The binder covers a patch of a Knr4/Smi1-like domain-containing protein from Actinomycetes, where helices and loops present hydrophobic side chains, exposed backbone and several positive charges. It is a 94-residue minibinder that meets this surface with its first and third helices. All structures and outcomes here come from computation, and no affinity has been measured.

Target sequence: MDLAEFDALAEVLRQKSAASEARHGFALIEGRTATADEITDIERRMGVILPSRYKAFMRNYGGGMFGFVDLLPVIAEPGHDDLLTVNDREFPDRGFVAVAPVGTGDYWGFPVTGGRCRDEVWFRFHDAGEPEVVADDFLEFAASRGLRS

Starting binder sequence: SRRERRIRRIRRKVARFAELLRLVLEDRVRDFGDEELEIKVDQAVQRFLQRMEAEVERFSDLDDDRAERLIAARMQREVDRSIEEVEELVEKLR

Structure prediction before any mutation:
């Protein structure tokens, strides 16, 4: 999915998010966008190259709540998990980069080969189960799992 | 208390998902202009809320984050179930 297609899908949720906050006290998109420099810094600190479409998403939408998914932010507010903290804890060998908890102790994220994340989003079991591809790229993942479009 | 804060947080997330689910289902039926389908959307959202409240009550006595994780996982499945139910109705009209 390209960014222009994704932006069109996400605009509906962005408009409804303000209405939801006014009516219910919760937004449907919450997050702080990351700058290009912040993304470069996190890649250096983690020792991996992140997928281009994930980086585009984080620059334009950020981490946190995005529709039905809770994305690990590149930079968290104090006292909250972020990309580096969770991956240092759960995947210190960097065979995988988790970007969203599933809620069962499992994660969505990217397998790493030769210091480079794959483009596909995978489901990673917290036990010995075989990982499974769930989307061709991160924008497709965010549309299907976050927006359920 | 810690338990009370956890339950309130879980219920807020359920309400958030119900609002998201309503938006998704309304989008799936919008082009048909069919009042019956809009009633079915409302019913599907109410069933989701009822199912999730039952899960919250079932796990209300657990003292740790395990309950929250189990409820979050169930919530994802119940969203998928609700979408599938409405999509089946829409397919019958095509």

Changes are always made in the binder, and residues belong to the binder unless identified as the target's. Each variant is built on, and compared with, the best design so far.

## Variant 1

What follows from L23I+Q76D, in helices 1 and 3 respectively?

Result: The pair is predicted to boost binding and is carried forward. I23 rests against target K16, as leucine did. Q76 hydrogen-bonded to target R145, R148 and the backbone of target F68; D76 gives up the backbone bond but forms salt bridges with those arginines. R12 also gains a hydrogen bond to the backbone of target G25. Pairing opposite charges is a plausible source of the gain, although neither change is tested alone.

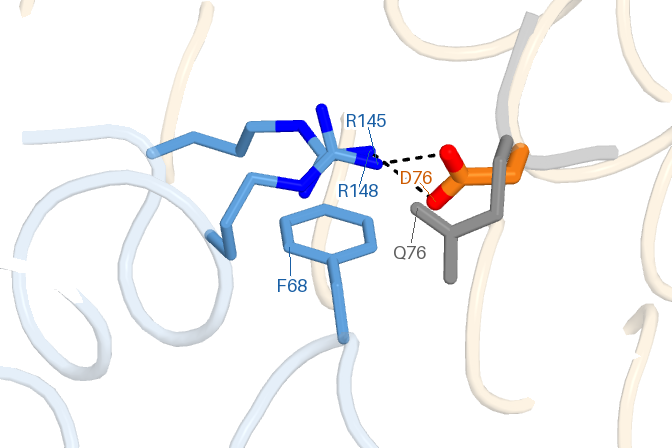
Q76D beside target F68, R145 and R148, with the old side chain in gray, the new one in orange and target residues in blue. Here and below, any dashes link polar atoms that lie close in one sampled model; the discussion ignores those that don't recur across predictions.

## Variant 2

How does I23W, a larger hydrophobic residue in helix 1, fare?

Result: It is predicted to diminish binding, so I23 stays. Tryptophan reaches beyond target K16 to target V12 and L13, and A73 now meets target G103, but E19 loses its packing against target L28. The bulky ring may shift how the helix sits, at a cost the added contacts do not repay.

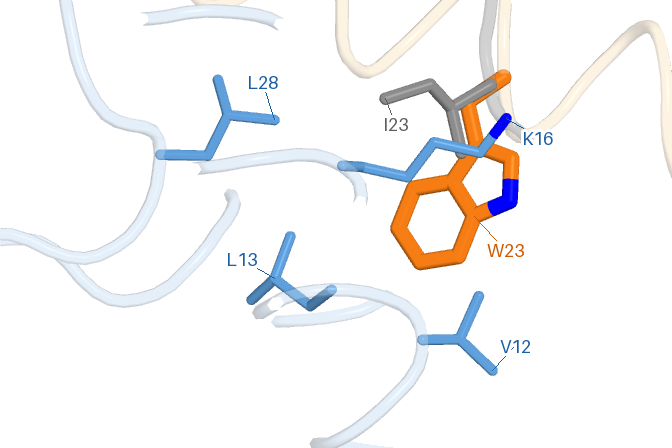
I23W with target V12, L13, K16 and L28.

## Variant 3

What happens with I83N, a polar substitution in helix 3?

Result: This change is predicted to diminish binding sharply and is dropped. I83 lies against target R148, whereas asparagine makes no lasting contact with the target. R28 also loses its hydrogen bond to the backbone of target R148. Arginine has a hydrocarbon stem beneath its charged tip, and isoleucine probably helps hold that stem in place.

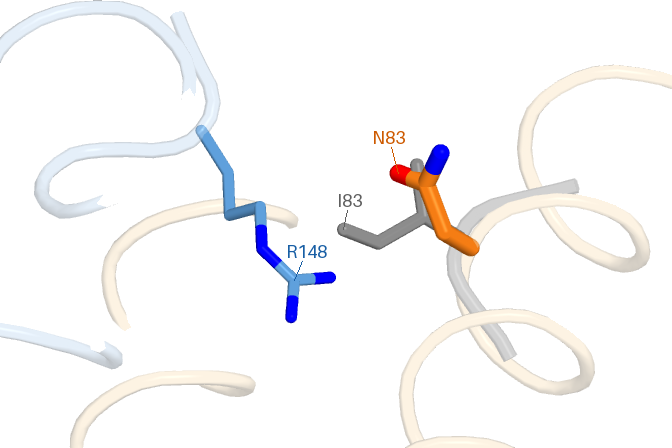
I83N near target R148.

## Variant 4

What is the effect of E19L+A73G, in helices 1 and 3?

Result: Together they are predicted to diminish binding, and neither is kept. L19 packs against target F26 and L28 just as glutamate did. A73 had no stable target contact, and G73 only grazes target V102 and G103. The hydrogen bond from R12 to the backbone of target G25 disappears. Leucine thus finds no new partner, while glycine may destabilize helix 3.

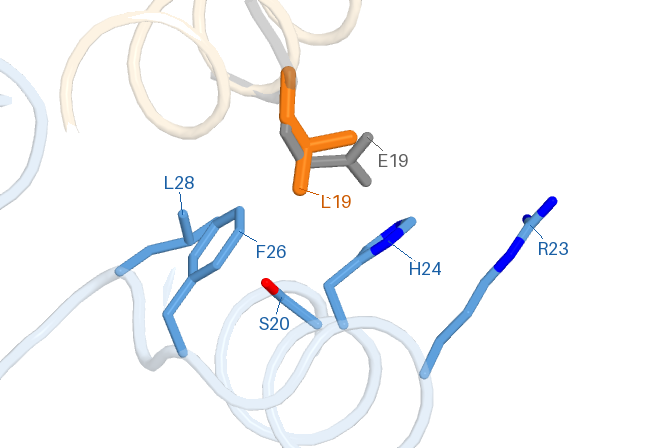
E19L among target S20, R23, H24, F26 and L28.

## Variant 5

How does the binder respond to R16H+R28I, which replaces two arginines in helix 1?

Result: The variant is predicted to diminish binding greatly and is set aside. H16 keeps the packing on target F26, L28 and M65 and the hydrogen bond to the target L28 backbone, but loses arginine's bonds to the backbone of target A27 and G67. Histidine is probably too short to span this site. I28 gives up the bond to the target R148 backbone. Although E19 gains polar contacts with target R23 and H24, the R12 link to target G25, the D76 link to target R145 and the I83 packing on target R148 all go.

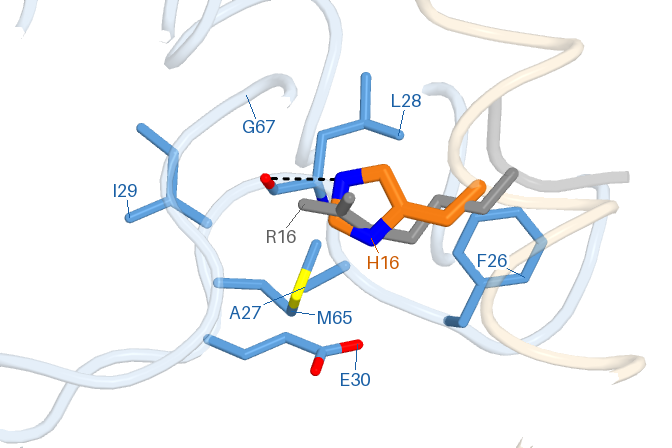
R16H with target F26, A27, L28, M65 and G67.

## Variant 6

What comes of R12V+E19Y+L21K, all in helix 1?

Result: The combination is predicted to diminish binding and is not retained. V12 trades a hydrogen bond to the target G25 backbone for packing on target F26. Y19 keeps glutamate's contacts with target F26 and L28 and adds target S20. Position 21 only brushes target F68 with either side chain. These contacts do not single out a cause.

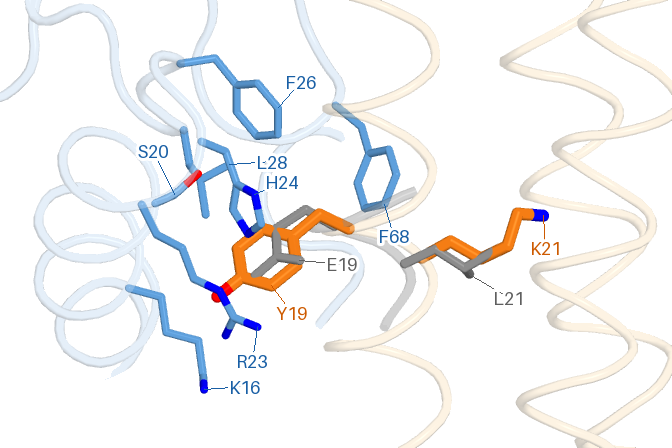
E19Y and L21K with target S20, F26, L28 and F68.

## Variant 7

What does D80Y, an aromatic ring in place of an acid in helix 3, do?

Result: It is predicted to diminish binding, so D80 remains. The salt bridge with target R148 gives way to packing against the same residue. D76 also loses its salt bridge to target R145, and I83 its contact with target R148. A neutral ring appears to be a poor substitute for a negative charge beside this arginine.

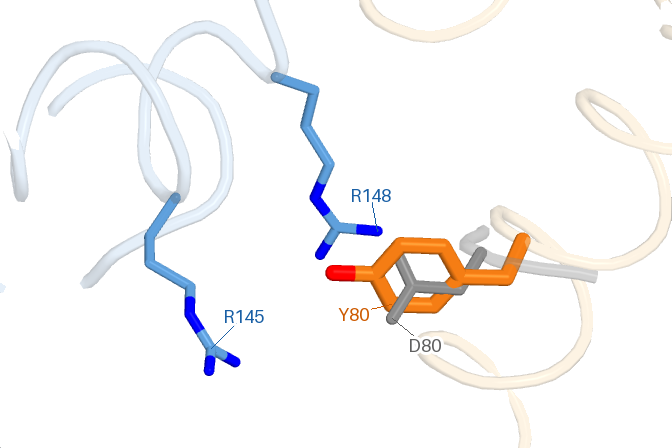
D80Y beside target R145 and R148.

## Variant 8

How does F17D+V24D, which adds two acids to helix 1, turn out?

Result: The pair is predicted to diminish binding severely and is discarded. In the best design so far, F17 and V24 both lie against target F68, and V24 also meets target R148. The variant has no reliable modelled placement, so its contacts are unknown. Burying charges against a phenylalanine ring would be costly, which may explain the loss.

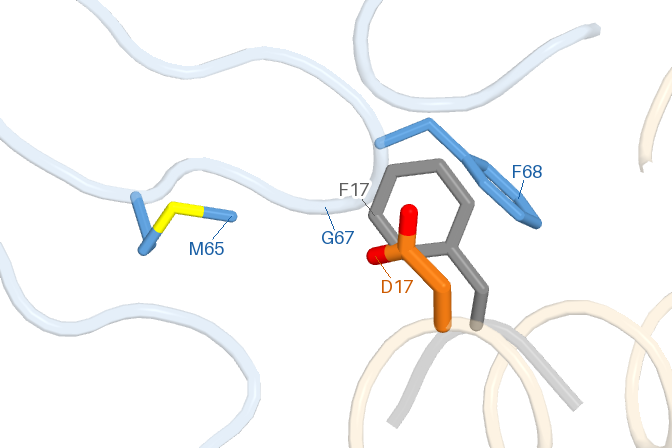
F17D with target M65, G67 and F68.

## Variant 9

What follows from R28K+A73L, in helices 1 and 3?

Result: Predicted binding is essentially unchanged, and the best design so far stays in place. K28 loses arginine's hydrogen bond to the target R148 backbone. L73 reaches target G103 and T104, where alanine had no lasting contact, and R16 gains a salt bridge with target E30. The gains and the loss may cancel, or each may matter little.

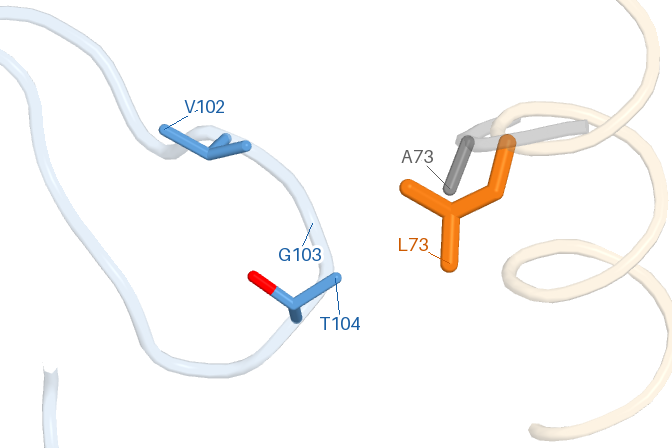
A73L beside target V102, G103 and T104.

## Variant 10

What happens with E19D+I23D in helix 1, together with R69I in helix 3?

Result: The trio is predicted to diminish binding substantially and is left behind. E19 packed on target F26 and L28, but the shorter D19 only skims target S20, R23, H24 and L28. D23 stays against target K16 and adds a salt bridge, while I69 packs on target G103, which arginine only grazed. Lost packing at position 19 may outweigh those additions, and aspartate is also a poor helix former.

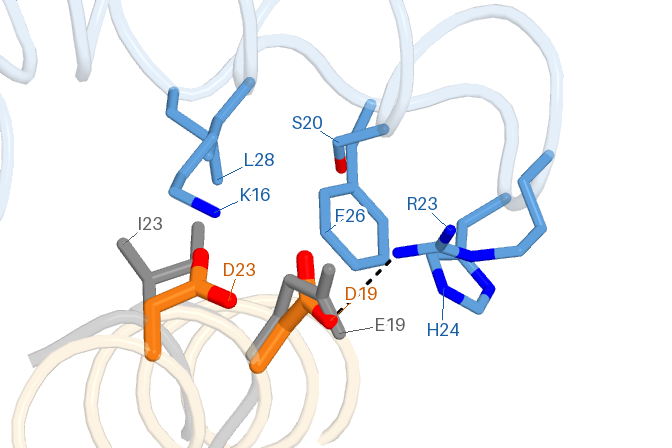
E19D and I23D with target K16, S20, R23, H24, F26 and L28.

## Variant 11

What is the effect of D27Q, a neutral amide in place of an acid in helix 1?

Result: This change is predicted to boost binding and joins the best design so far. D27 had no stable target contact, while the longer Q27 lightly touches target V12. So faint a contact hardly explains the gain. Glutamine may also help by favoring the helix and removing a charge near a hydrophobic target residue.

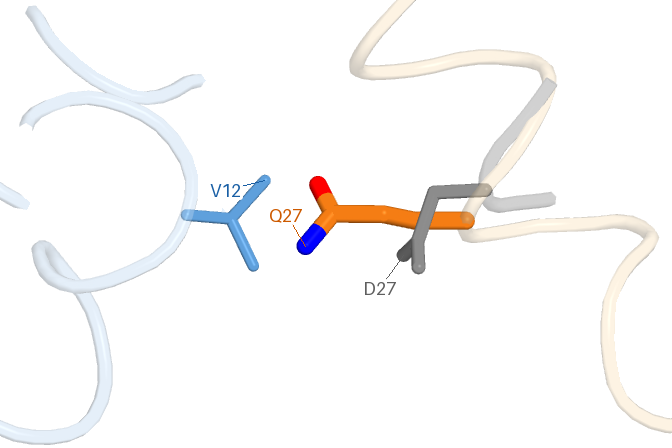
D27Q near target V12.

## Variant 12

How does E19R+V24I, both in helix 1, fare?

Result: It is predicted to diminish binding steeply, and both changes are dropped. Beforehand, E19 rests on target L28, and V24 on target F68 and R148. The variant cannot be placed on the target with confidence. R19 might repel nearby target R23, or isoleucine might crowd the space around position 24.

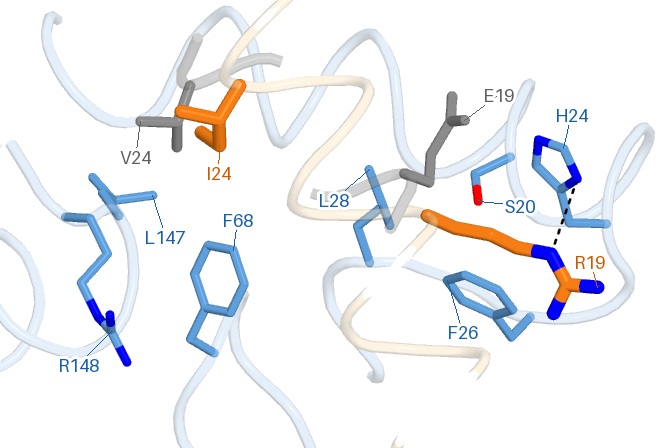
E19R and V24I with target S20, H24, F26, L28, F68, L147 and R148.

## Variant 13

What comes of F17Y+V79F, which enlarges a side chain in each of helices 1 and 3?

Result: The two are predicted to diminish binding greatly and are not kept. F17 and V79 both pack against target F68, and the variant yields no dependable bound arrangement. The fit around that ring may be too snug for an added hydroxyl or a much larger side chain, though the changes cannot be judged separately.

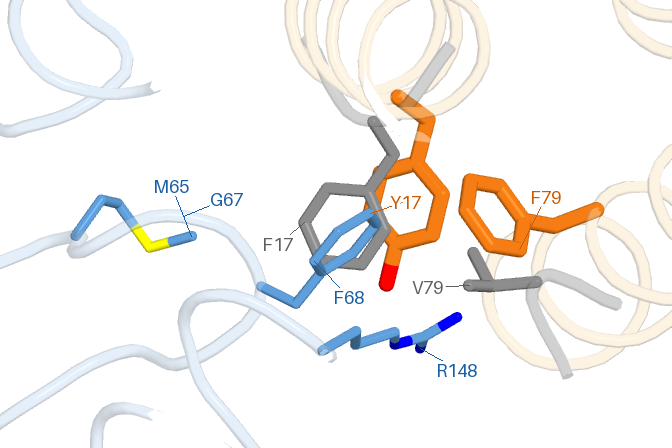
V79F and F17Y with target M65, G67, F68 and R148.

## Variant 14

What does D80Y do in helix 3 now that the binder carries Q27?

Result: Once again it is predicted to diminish binding, and D80 stays. Tyrosine replaces the salt bridge to target R148 with packing, this time without other contacts being lost. The repeat strengthens the inference that the charge pairing itself matters.

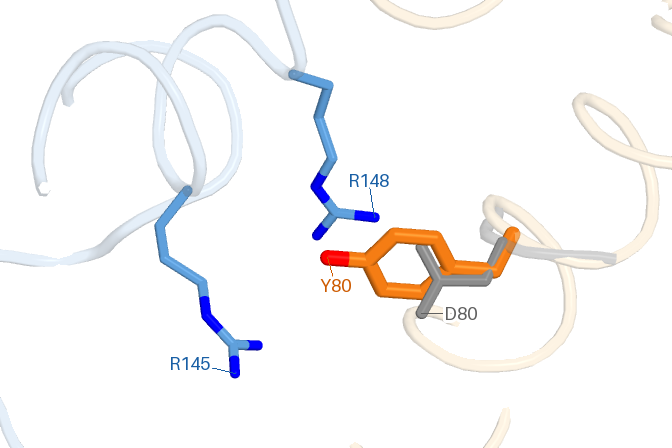
D80Y with target R145 and R148.

## Variant 15

How does the binder respond to A15L+E19K in helix 1, together with V79A in helix 3?

Result: This set is predicted to diminish binding sharply and is discarded. Before the changes, A15 contacts target F26, E19 target L28, and V79 target F68. The variant's position on the target is too uncertain to assign new contacts. Crowding at position 15, charge reversal near target R23 and a gap beside target F68 are all possible causes.

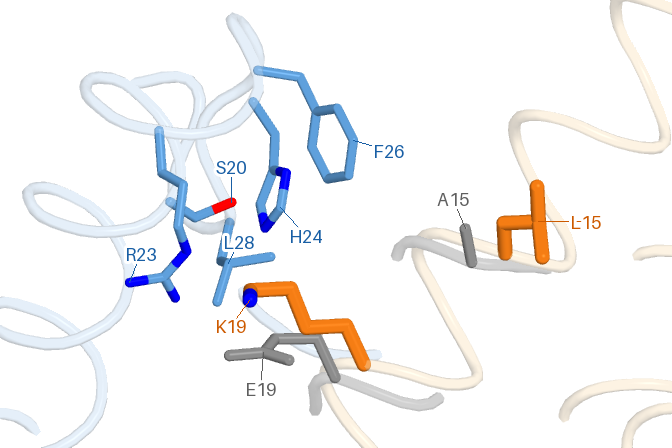
E19K and A15L with target S20, R23, H24, F26 and L28.

## Variant 16

What happens with R16E+L20Y in helix 1, together with D80E in helix 3?

Result: These changes are predicted to diminish binding severely, and none is retained. R16 bonds to the backbone of target A27, L28 and G67, L20 packs on target L28, G67 and F68, and D80 pairs with target R148. No trustworthy complex emerges for the variant. Glutamate cannot donate hydrogen bonds as arginine does, and tyrosine may not fit leucine's space, so either could contribute.

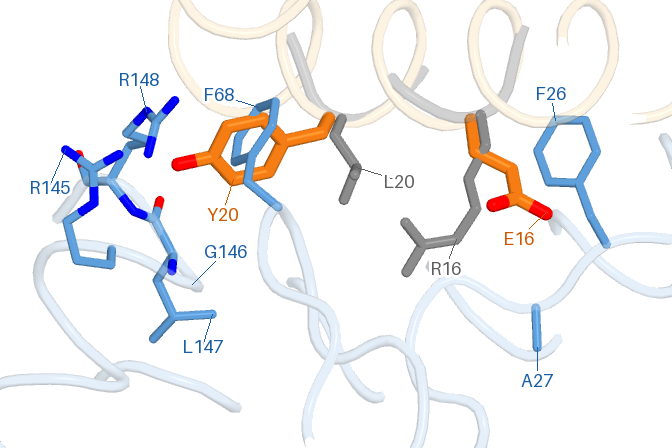
R16E and L20Y, with the variant overlaid on the earlier design's pose, shown with target F26, A27, F68, R145, L147 and R148.

## Variant 17

How does E19D+R28N, which shortens two side chains in helix 1, turn out?

Result: The pair is predicted to diminish binding by a wide margin and is set aside. D19 leaves target L28, instead touching target F26 and hydrogen-bonding to target S20 and H24. N28 loses the bond to the target R148 backbone, and V24 no longer packs on that arginine. The new hydrogen bonds apparently do not make up for the lost contacts.

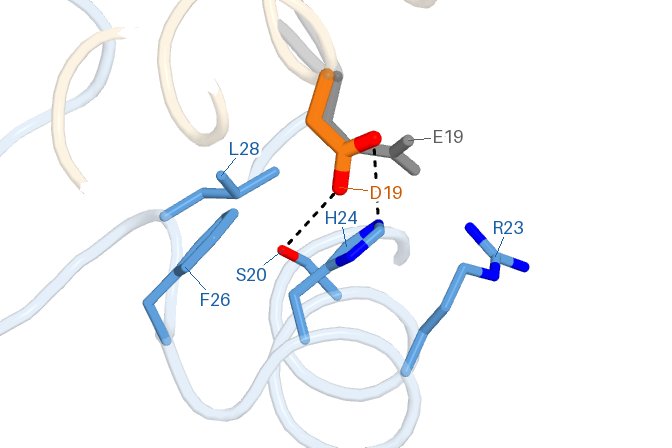
E19D among target S20, R23, H24, F26 and L28.

## Variant 18

What follows from R12W+V24N in helix 1, together with E87D in helix 3?

Result: The combination is predicted to boost binding and is carried forward. W12 exchanges the hydrogen bond to the target G25 backbone for packing on target F26 and M65. N24 gives up valine's packing on target F68 and R148 but hydrogen-bonds to the backbone of target L147 and R148. E19 gains a salt bridge with target R23, and position 87 has no lasting target contact before or after. Both the ring's hydrophobic coverage and the amide's backbone bonds could help, but neither is tested alone.

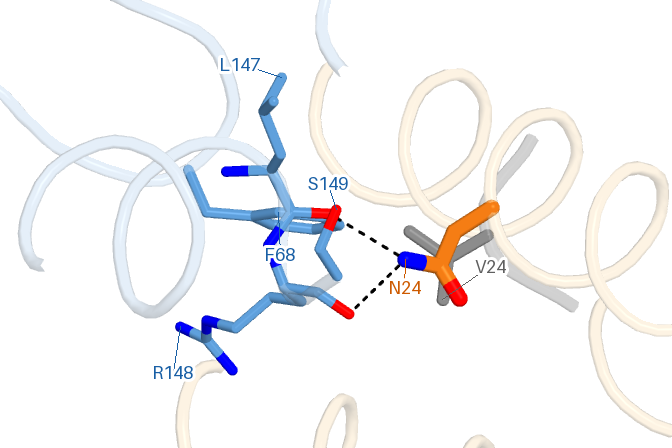
V24N with target F68, L147, R148 and S149.

## What this target wants

Variant 18 is the best design overall, with a confidently modelled interface and far better predicted binding than the start. It carries R12W+L23I+V24N+D27Q+Q76D+E87D.

Final binder sequence: SRRERRIRRIRWKVARFAELLRINLEQRVRDFGDEELEIKVDQAVQRFLQRMEAEVERFSDLDDDRAERLIAARMDREVDRSIEEVDELVEKLR

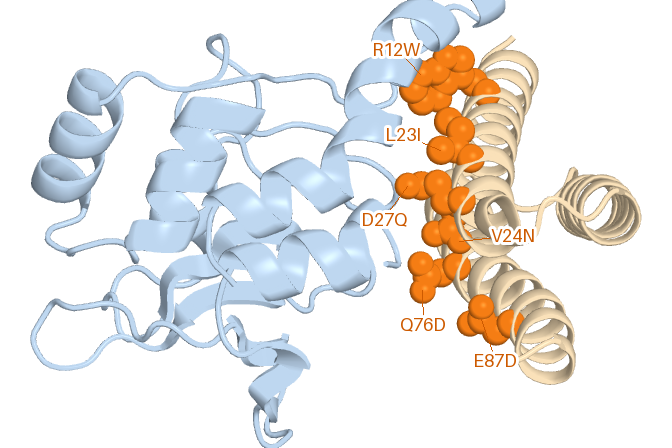
The whole final complex, with the target in pale blue, the binder in pale orange and side chains that differ from the start as orange spheres.

The predictions favor a close hydrophobic fit around target F68, supplied by F17, L20 and V79. Along the loop containing target F26 and L28, they favor R16 for its packing and backbone hydrogen bonds, and E19 for combining packing with a salt bridge to target R23. W12 covers target F26 and M65. Much of this evidence comes from grouped changes, so individual preferences remain tentative.

Around target R145 and R148, the predictions favor acids at positions 76 and 80 and a hydrophobic residue at 83, with N24 and R28 bonding to nearby target backbone. Beside target K16 and V12, they favor a moderately sized hydrophobic residue at 23 and glutamine at 27.

The clearest changes to avoid, each predicted to diminish binding on its own, are tryptophan at 23, tyrosine at 80 and asparagine at 83. The predictions also weigh against variants that replace R16 or E19, or that add charge or bulk around target F68.